Researcher: The target is a PylC N-terminal domain-containing protein from Sphingobacteriaceae.

Target sequence: MNILITGATTSQAYQLERLMSPEDDIILADVEELPSFLLKSKRFVKISYGLSDSYAHELLTLCLDQDIKEVYPIRKAEIIALASARQLFEEYGILVLVPDLTELYRWAMKCQPGKIKIVREETGRGVFLLDGEETFIFAVEND

Starting minibinder: PTKAERKKMLAREMEDITADYIRVAKELIKDYRDGGLAKTLINELMIVGKIFVAQMNAFLVDIAND

In silico complex, binder last:
């Protein structure tokens, strides 16, 4: 299936990519400008900044256009924005790997690479960093 | 996979990433030669280099977790 991972200029995005099934087709996205040569490939795409008013709408449009079924946002602003829009994406059959907005407060975000755990369940969904005995939302700083 | 097989798989992955990096860098330089701006070339090479480093760091994390 087609999967979207954000933060494509960060090591965290590639940690996630390495955990995906070989049968998945990974599209890497970032708010950071990418060389036009890379954007001509199927592998890379430019996306809006997560604090943009149109971020969730533009990302949903991208997902529908590219037949993306799962979204792994890792920049802090994207995680917050998509936690608010999670239900909208689900109405279109798109799984978004973030906690629901009402659960987001349960974890701090930590911007470091490391051991990660992916939880696909309805409750406590997201990509998490395991740091000793503590669990954080796996993230990177905004660009 | 055996230890030897894993080493061979990792080396192949690193070869592929390195070859892609070199290929893209050469294309960016070619675009500069064909009338591009030096500032644009440098900025684009820095971004492609950042992606290459990010991919190498992901390997280090895998090794540390393994």
């Amino acid at each position: 299936m087609n999967i979207l991972i954000t933060g494509a200029t960060t090591s965290q995005a590639y940690q996630l990519e390495r955990l995906m099934s070989p049968e998945d087709d990974i599209i890497l996205a970032d708010v950071e400008e990418l060389p036009s040569f890379l954007l001509k490939s199927k592998r890379f795409v430019k996306i809006s900044y997560g604090l943009s008013d149109s971020y969730a709408h533009e990302l949903l449009t991208l997902c529908l256009d590219q037949d993306i079924k799962e979204v792994y946002p890792i920049r802090k602003a994207e995680i917050i924005a998509l936690a608010s829009a999670r239900q909208l994406f689900e109405e279109y059959g798109i799984l978004v790997l973030v906690p629901d907005l009402t659960e987001l407060y349960r974890w701090a975000m930590k911007c470091q690479p490391g051991k990660i755990k992916i939880v696909r369940e309805e409750t406590g969904r997201g990509v998490f960093l395991l740091d000793g005995e503590e669990t954080f939302i796996f993230a990177v700083e905004n660009d | 996979p055996t230890k030897a097989e894993r080493k061979k798989m990792l080396a192949r992955e690193m070869e592929d990433i390195t070859a892609d990096y070199i290929r893209v860098a050469k294309e960016l330089i070619k675009d500069y030669r064909d009338g591009g701006l030096a500032k644009t070339l440098i900025n684009e090479l820095m971004i492609v280099g950042k992606i290459f480093v990010a991919q190498m760091n992901a390997f280090l994390v895998d090794i540390a977790n393994d």

All structures and binding effects here are computed predictions, not measurements.

What does N57T do in the binder's second helix?

Modeller: The predicted effect is positive. Asparagine only grazes target S11, whereas threonine rests against it, perhaps because its branched shape fits better. Binder E44 loses contact with target P35, but this candidate becomes the working design.

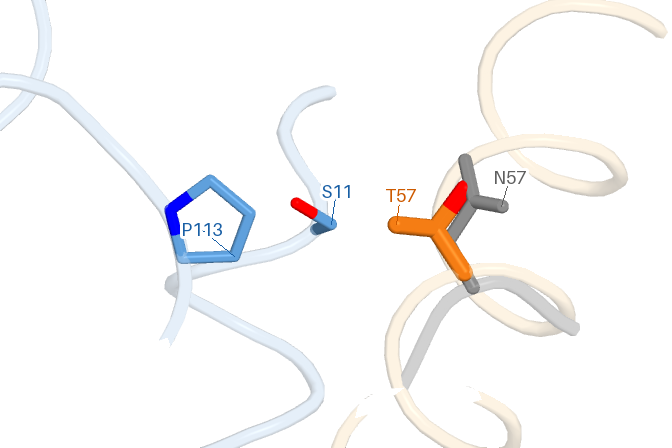
N57T beside target S11 and P113, with the old side chain gray, the new one orange and target residues blue. Only one of the repeated predictions is pictured each time, with dashes for its possible hydrogen bonds; the text follows the consensus of the predictions, so the two can differ.

Researcher: What about L28A in the first helix with E44D in the second?

Modeller: The pair is predicted to improve binding and is kept. Neither old residue steadily touches the target. Now A28 meets target F37, as does binder E27, and D44 meets target P35 and F37. Shorter side chains may let both helices approach that aromatic ring.

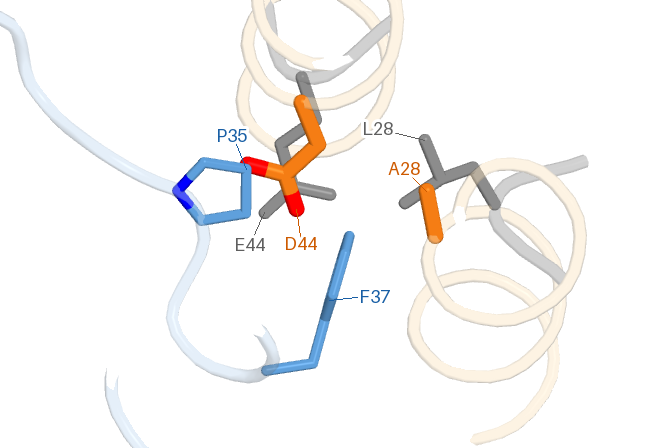
E44D and L28A with target P35 and F37.

Researcher: And A28L with N43H?

Modeller: This is a poorer predicted binder, so the working design stands. Histidine preserves asparagine's hydrogen bond to the target E33 backbone. Leucine still touches target F37, and binder V24 joins it, but E27 and D44 lose that ring. Crowding is plausible, though neither change is isolated.

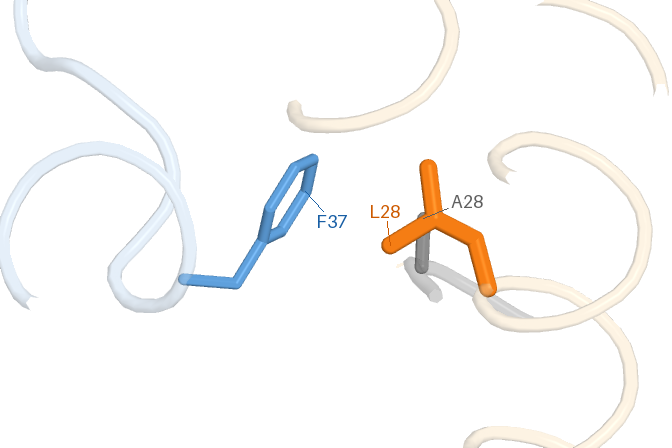
A28L beside target F37.

Researcher: How do V24N and E27Q fare in the first helix?

Modeller: They give a better predicted binder and carry forward. Valine only brushes target F37 and L38, while asparagine settles against F37, which position 27 still contacts. These two side chains may better suit the ring's surroundings. Binder I47 also gains target T9, while I51 loses target Y14.

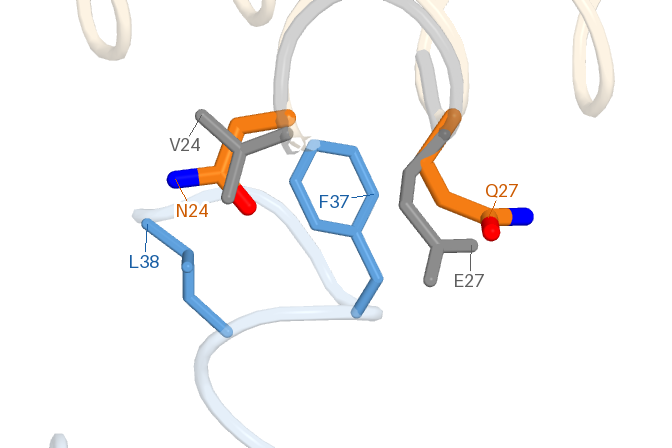
V24N and E27Q with target F37 and L38.

Researcher: What happens with N24Q and I51P?

Modeller: The predicted effect is strongly negative. In the working design, N24 touches target F37, and I51 lies against target T9 and F44. This candidate has no reliable placement. Proline may disrupt the second helix, since it cannot donate a backbone hydrogen bond.

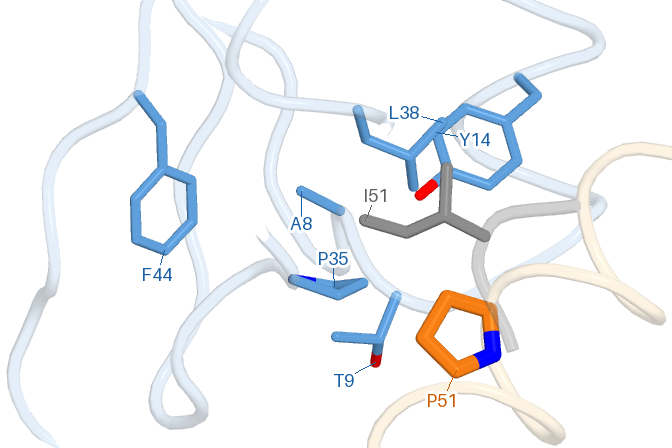
I51P with target A8, T9, Y14, P35, L38 and F44.

Researcher: And N24Y with Q55V?

Modeller: They are predicted to impair binding greatly. Positions 24 and 55 still touch target F37 and Y14 respectively, but binder Q27 and A28 lose F37, and E13 loses its salt bridge to target R18. The bulky tyrosine may displace its neighbours, though valine could also be responsible.

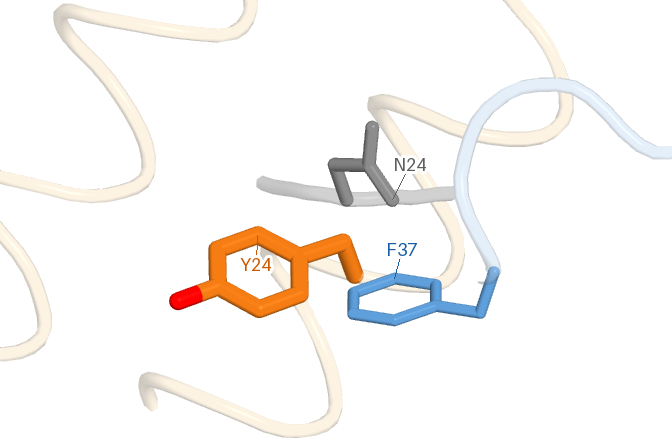
N24Y near target F37, with the old binder overlaid on the new pose.

Researcher: What about N43H, A54L and A58L in the second helix?

Modeller: That candidate is a far poorer predicted binder, with no dependable bound arrangement. In the working design, A54 sits against target T10, S11 and Y14, and A58 against Y14 and Q15. So close an approach probably leaves little room for leucines.

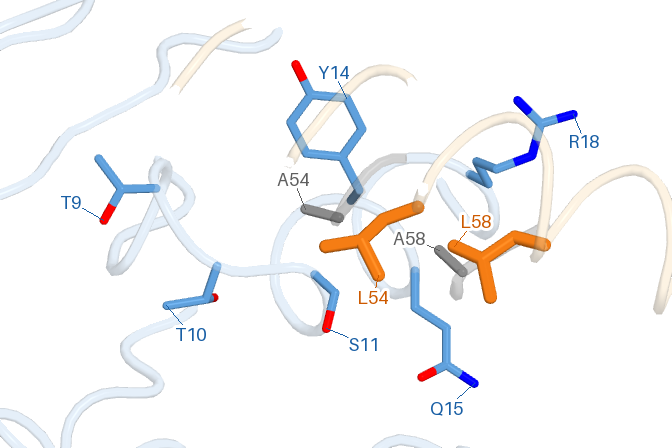
A54L and A58L with target T9, T10, S11, Y14, Q15 and R18.

Researcher: And V48A with F59V, on the same helix?

Modeller: The predicted effect is negative. Position 48 gives up target F37 and only skims L38, while position 59 nearly loses target R18. Binder N43 and I47 shed contacts too. The lost packing apparently outweighs a new salt bridge from binder D20 to target K40.

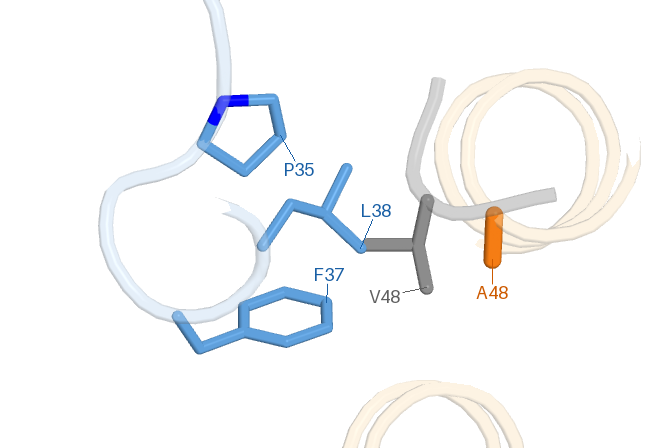
V48A with target P35, F37 and L38.

Researcher: What does Q55L do alone?

Modeller: It is predicted to impair binding severely. Leucine touches target Y14 as glutamine does, but binder Q27 and A28 lose target F37, and E13 lies near the similarly negative target E17. Glutamine's shape and polar tip may help position the binder, which its own contact doesn't reveal.

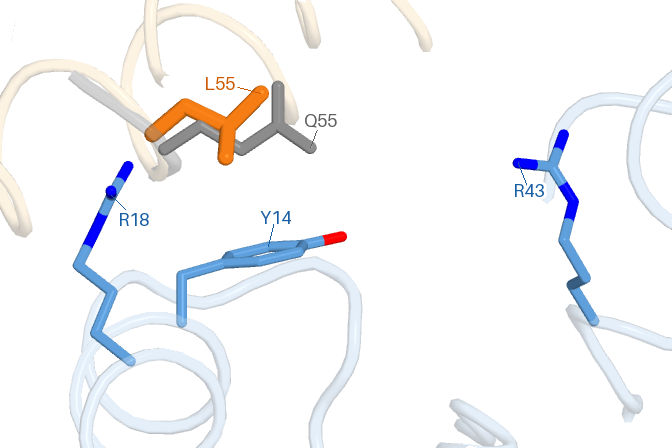
Q55L with target Y14, R18 and R43.

Researcher: How about I47V, V61A and N65S along the second helix?

Modeller: They make a poorer predicted binder. Position 47 keeps target P35 but loses T9 and E32. Position 61 lets go of target Q15, P113 and G114, and position 65 of target K115. The shorter side chains seem to lack the reach.

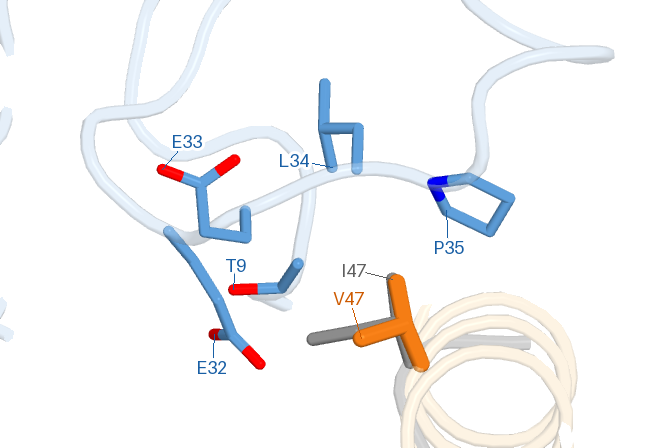
I47V with target T9, E32, E33, L34 and P35.

Researcher: And M46R, also in that helix?

Modeller: The predicted effect is about neutral, so the working design stays. Methionine has no stable contact, while arginine forms a salt bridge with target E32. The cost of stripping water from those charges may offset their attraction.

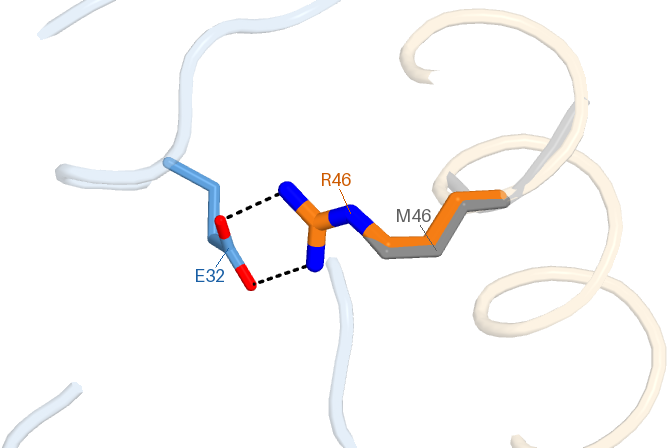
M46R beside target E32.

Researcher: What of N24E and D31F in the first helix, with A58R in the second?

Modeller: The predicted effect is sharply negative. Position 24 keeps target F37 and adds L38, and F31 lies against F37, which aspartate only grazes. Arginine retains alanine's contacts but brings its positive charge close to target R18, while binder V61 loses target Q15 and G114. Repulsion and crowding at 58 are plausible causes, though the three changes can't be separated.

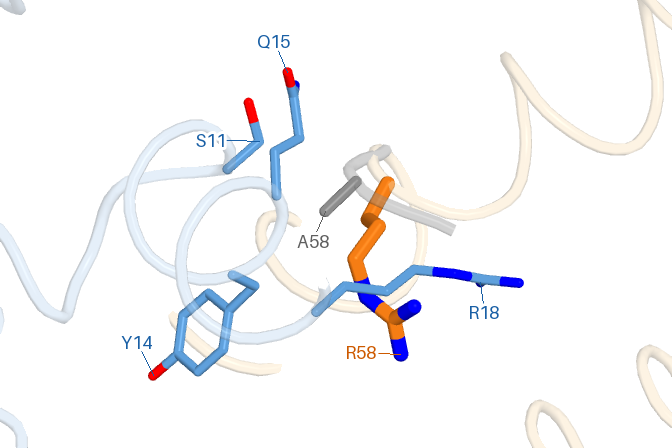
A58R with target S11, Y14, Q15 and R18.

Researcher: How do E13D, M46R and F59V fare?

Modeller: Together they are predicted to improve binding, and all three join the working design. D13, in the first helix, retains the salt bridge to target R18, and R46 pairs with target E32. V59 scarcely reaches R18, where phenylalanine rests, and binder D62 also packs less against it. M46R is about neutral alone, suggesting the other changes or the combination matter, but the contacts don't explain how.

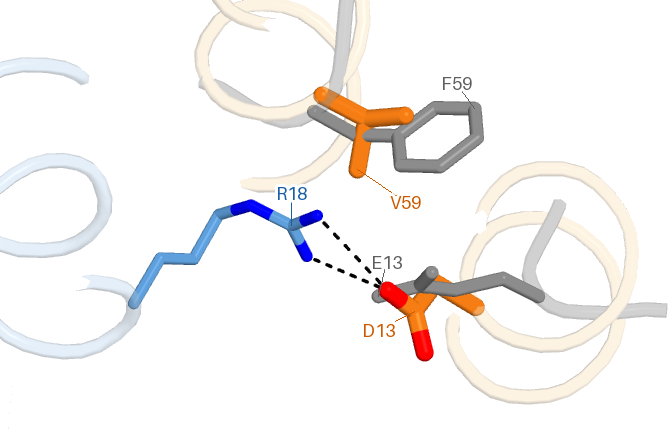
E13D and F59V beside target R18.

Researcher: And A54K, Q55W and A58Y?

Modeller: This is a much poorer predicted binder, and it sits differently on the target. All three positions leave target Y14. K54 instead forms salt bridges with target E32 and D143, W55 hydrogen-bonds to the target T9 backbone, and Y58 meets target Q12, Q112 and P113. The larger side chains probably cannot fit the original arrangement.

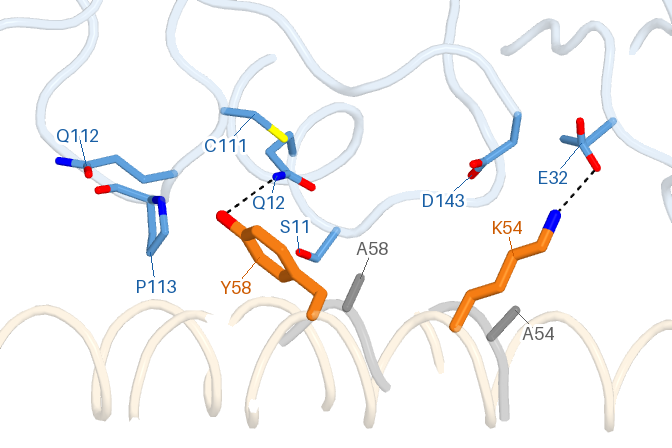
A58Y and A54K with target S11, Q12, E32, C111, Q112, P113 and D143, with the old binder overlaid on the new pose.

Researcher: What about D44Y, Q55Y and V61L?

Modeller: They are predicted to impair binding greatly. Both tyrosines keep the old packing and add hydrogen bonds, Y44 to target S36 and Y55 to target E17 and R43. However, position 61 loses target G114, N43 loses the target E33 backbone, and I47 loses target T9. The added bulk may unsettle the second helix more than the new bonds help.

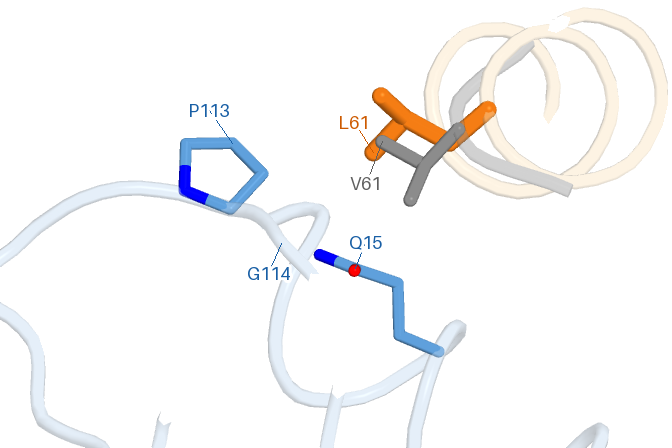
V61L with target Q15, P113 and G114.

Researcher: What happens with N24Y, A28R and A58F?

Modeller: The predicted effect is heavily negative, and no trustworthy placement emerges. In the working design, N24 and A28 meet target F37, while A58 nestles against target Y14 and Q15. Each replacement is much larger, so either patch could be overfilled.

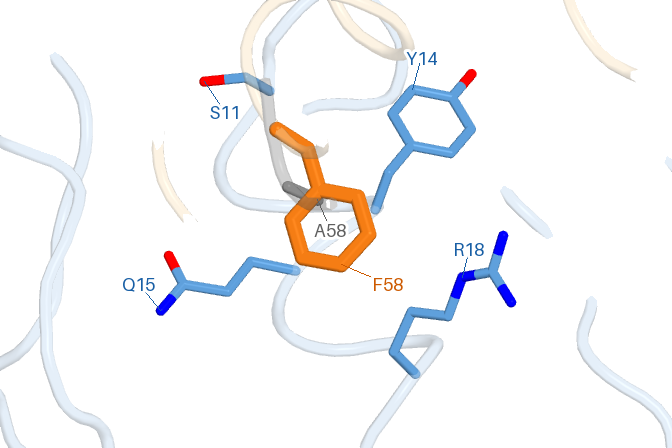
A58F with target S11, Y14, Q15 and R18.

Researcher: And L10H, N24T and I51T?

Modeller: They yield a far poorer predicted binder. In the first helix, position 10 loses its faint contact with target R18, while T24 keeps target F37. Unlike isoleucine, T51 hardly reaches target T9 and misses F44. Binder V48 also loses target F37, and K50 approaches the likewise positive target R75. Lost hydrophobic packing at 51 is a likely contributor.

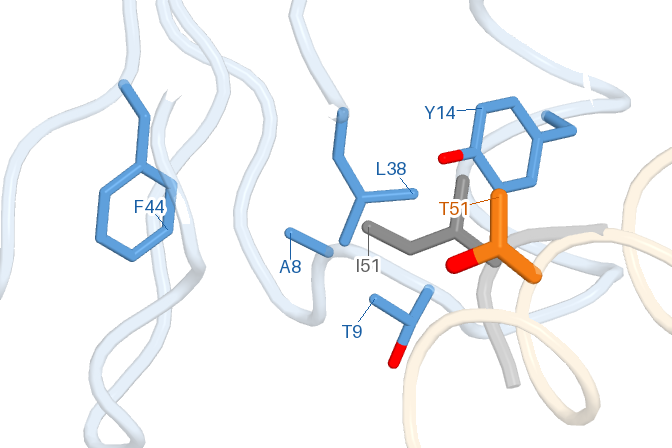
I51T with target A8, T9, Y14, L38 and F44.

Researcher: Which candidate is best overall?

Modeller: The one carrying E13D, V24N, E27Q, L28A, E44D, M46R, N57T and F59V, a far better predicted binder than the start.

Final sequence: PTKAERKKMLARDMEDITADYIRNAKQAIKDYRDGGLAKTLINDLRIVGKIFVAQMTAVLVDIAND

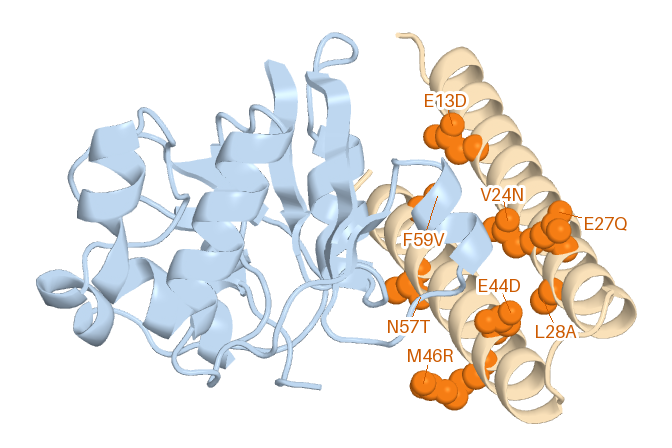
The final complex, with the target pale blue, the binder pale orange and side chains that differ from the start as orange spheres.

Researcher: What does this target want from a binder?

Modeller: The predictions favor a second helix lying close against target S11, Y14 and Q15, with small alanines at binder positions 54 and 58, glutamine at 55 and threonine at 57. Branched hydrophobic side chains supply the packing on either side: I47, V48 and I51 among target T9, P35, F37 and F44, and V61 by target P113. Around target F37, they favor the modestly sized binder residues N24, Q27, A28 and D44. Binder D13 and D62 pair with target R18, binder R46 and K50 with target E32, and binder N43 with the target E33 backbone.

They disfavor bulk at 54 and 58, positive charge beside target R18, hydrophobic or aromatic replacements at 55, proline or threonine at 51, and trimming 47, 48 or 61. Most of these preferences are inferred from grouped changes, so the clearest are threonine over asparagine at 57 and glutamine over leucine at 55.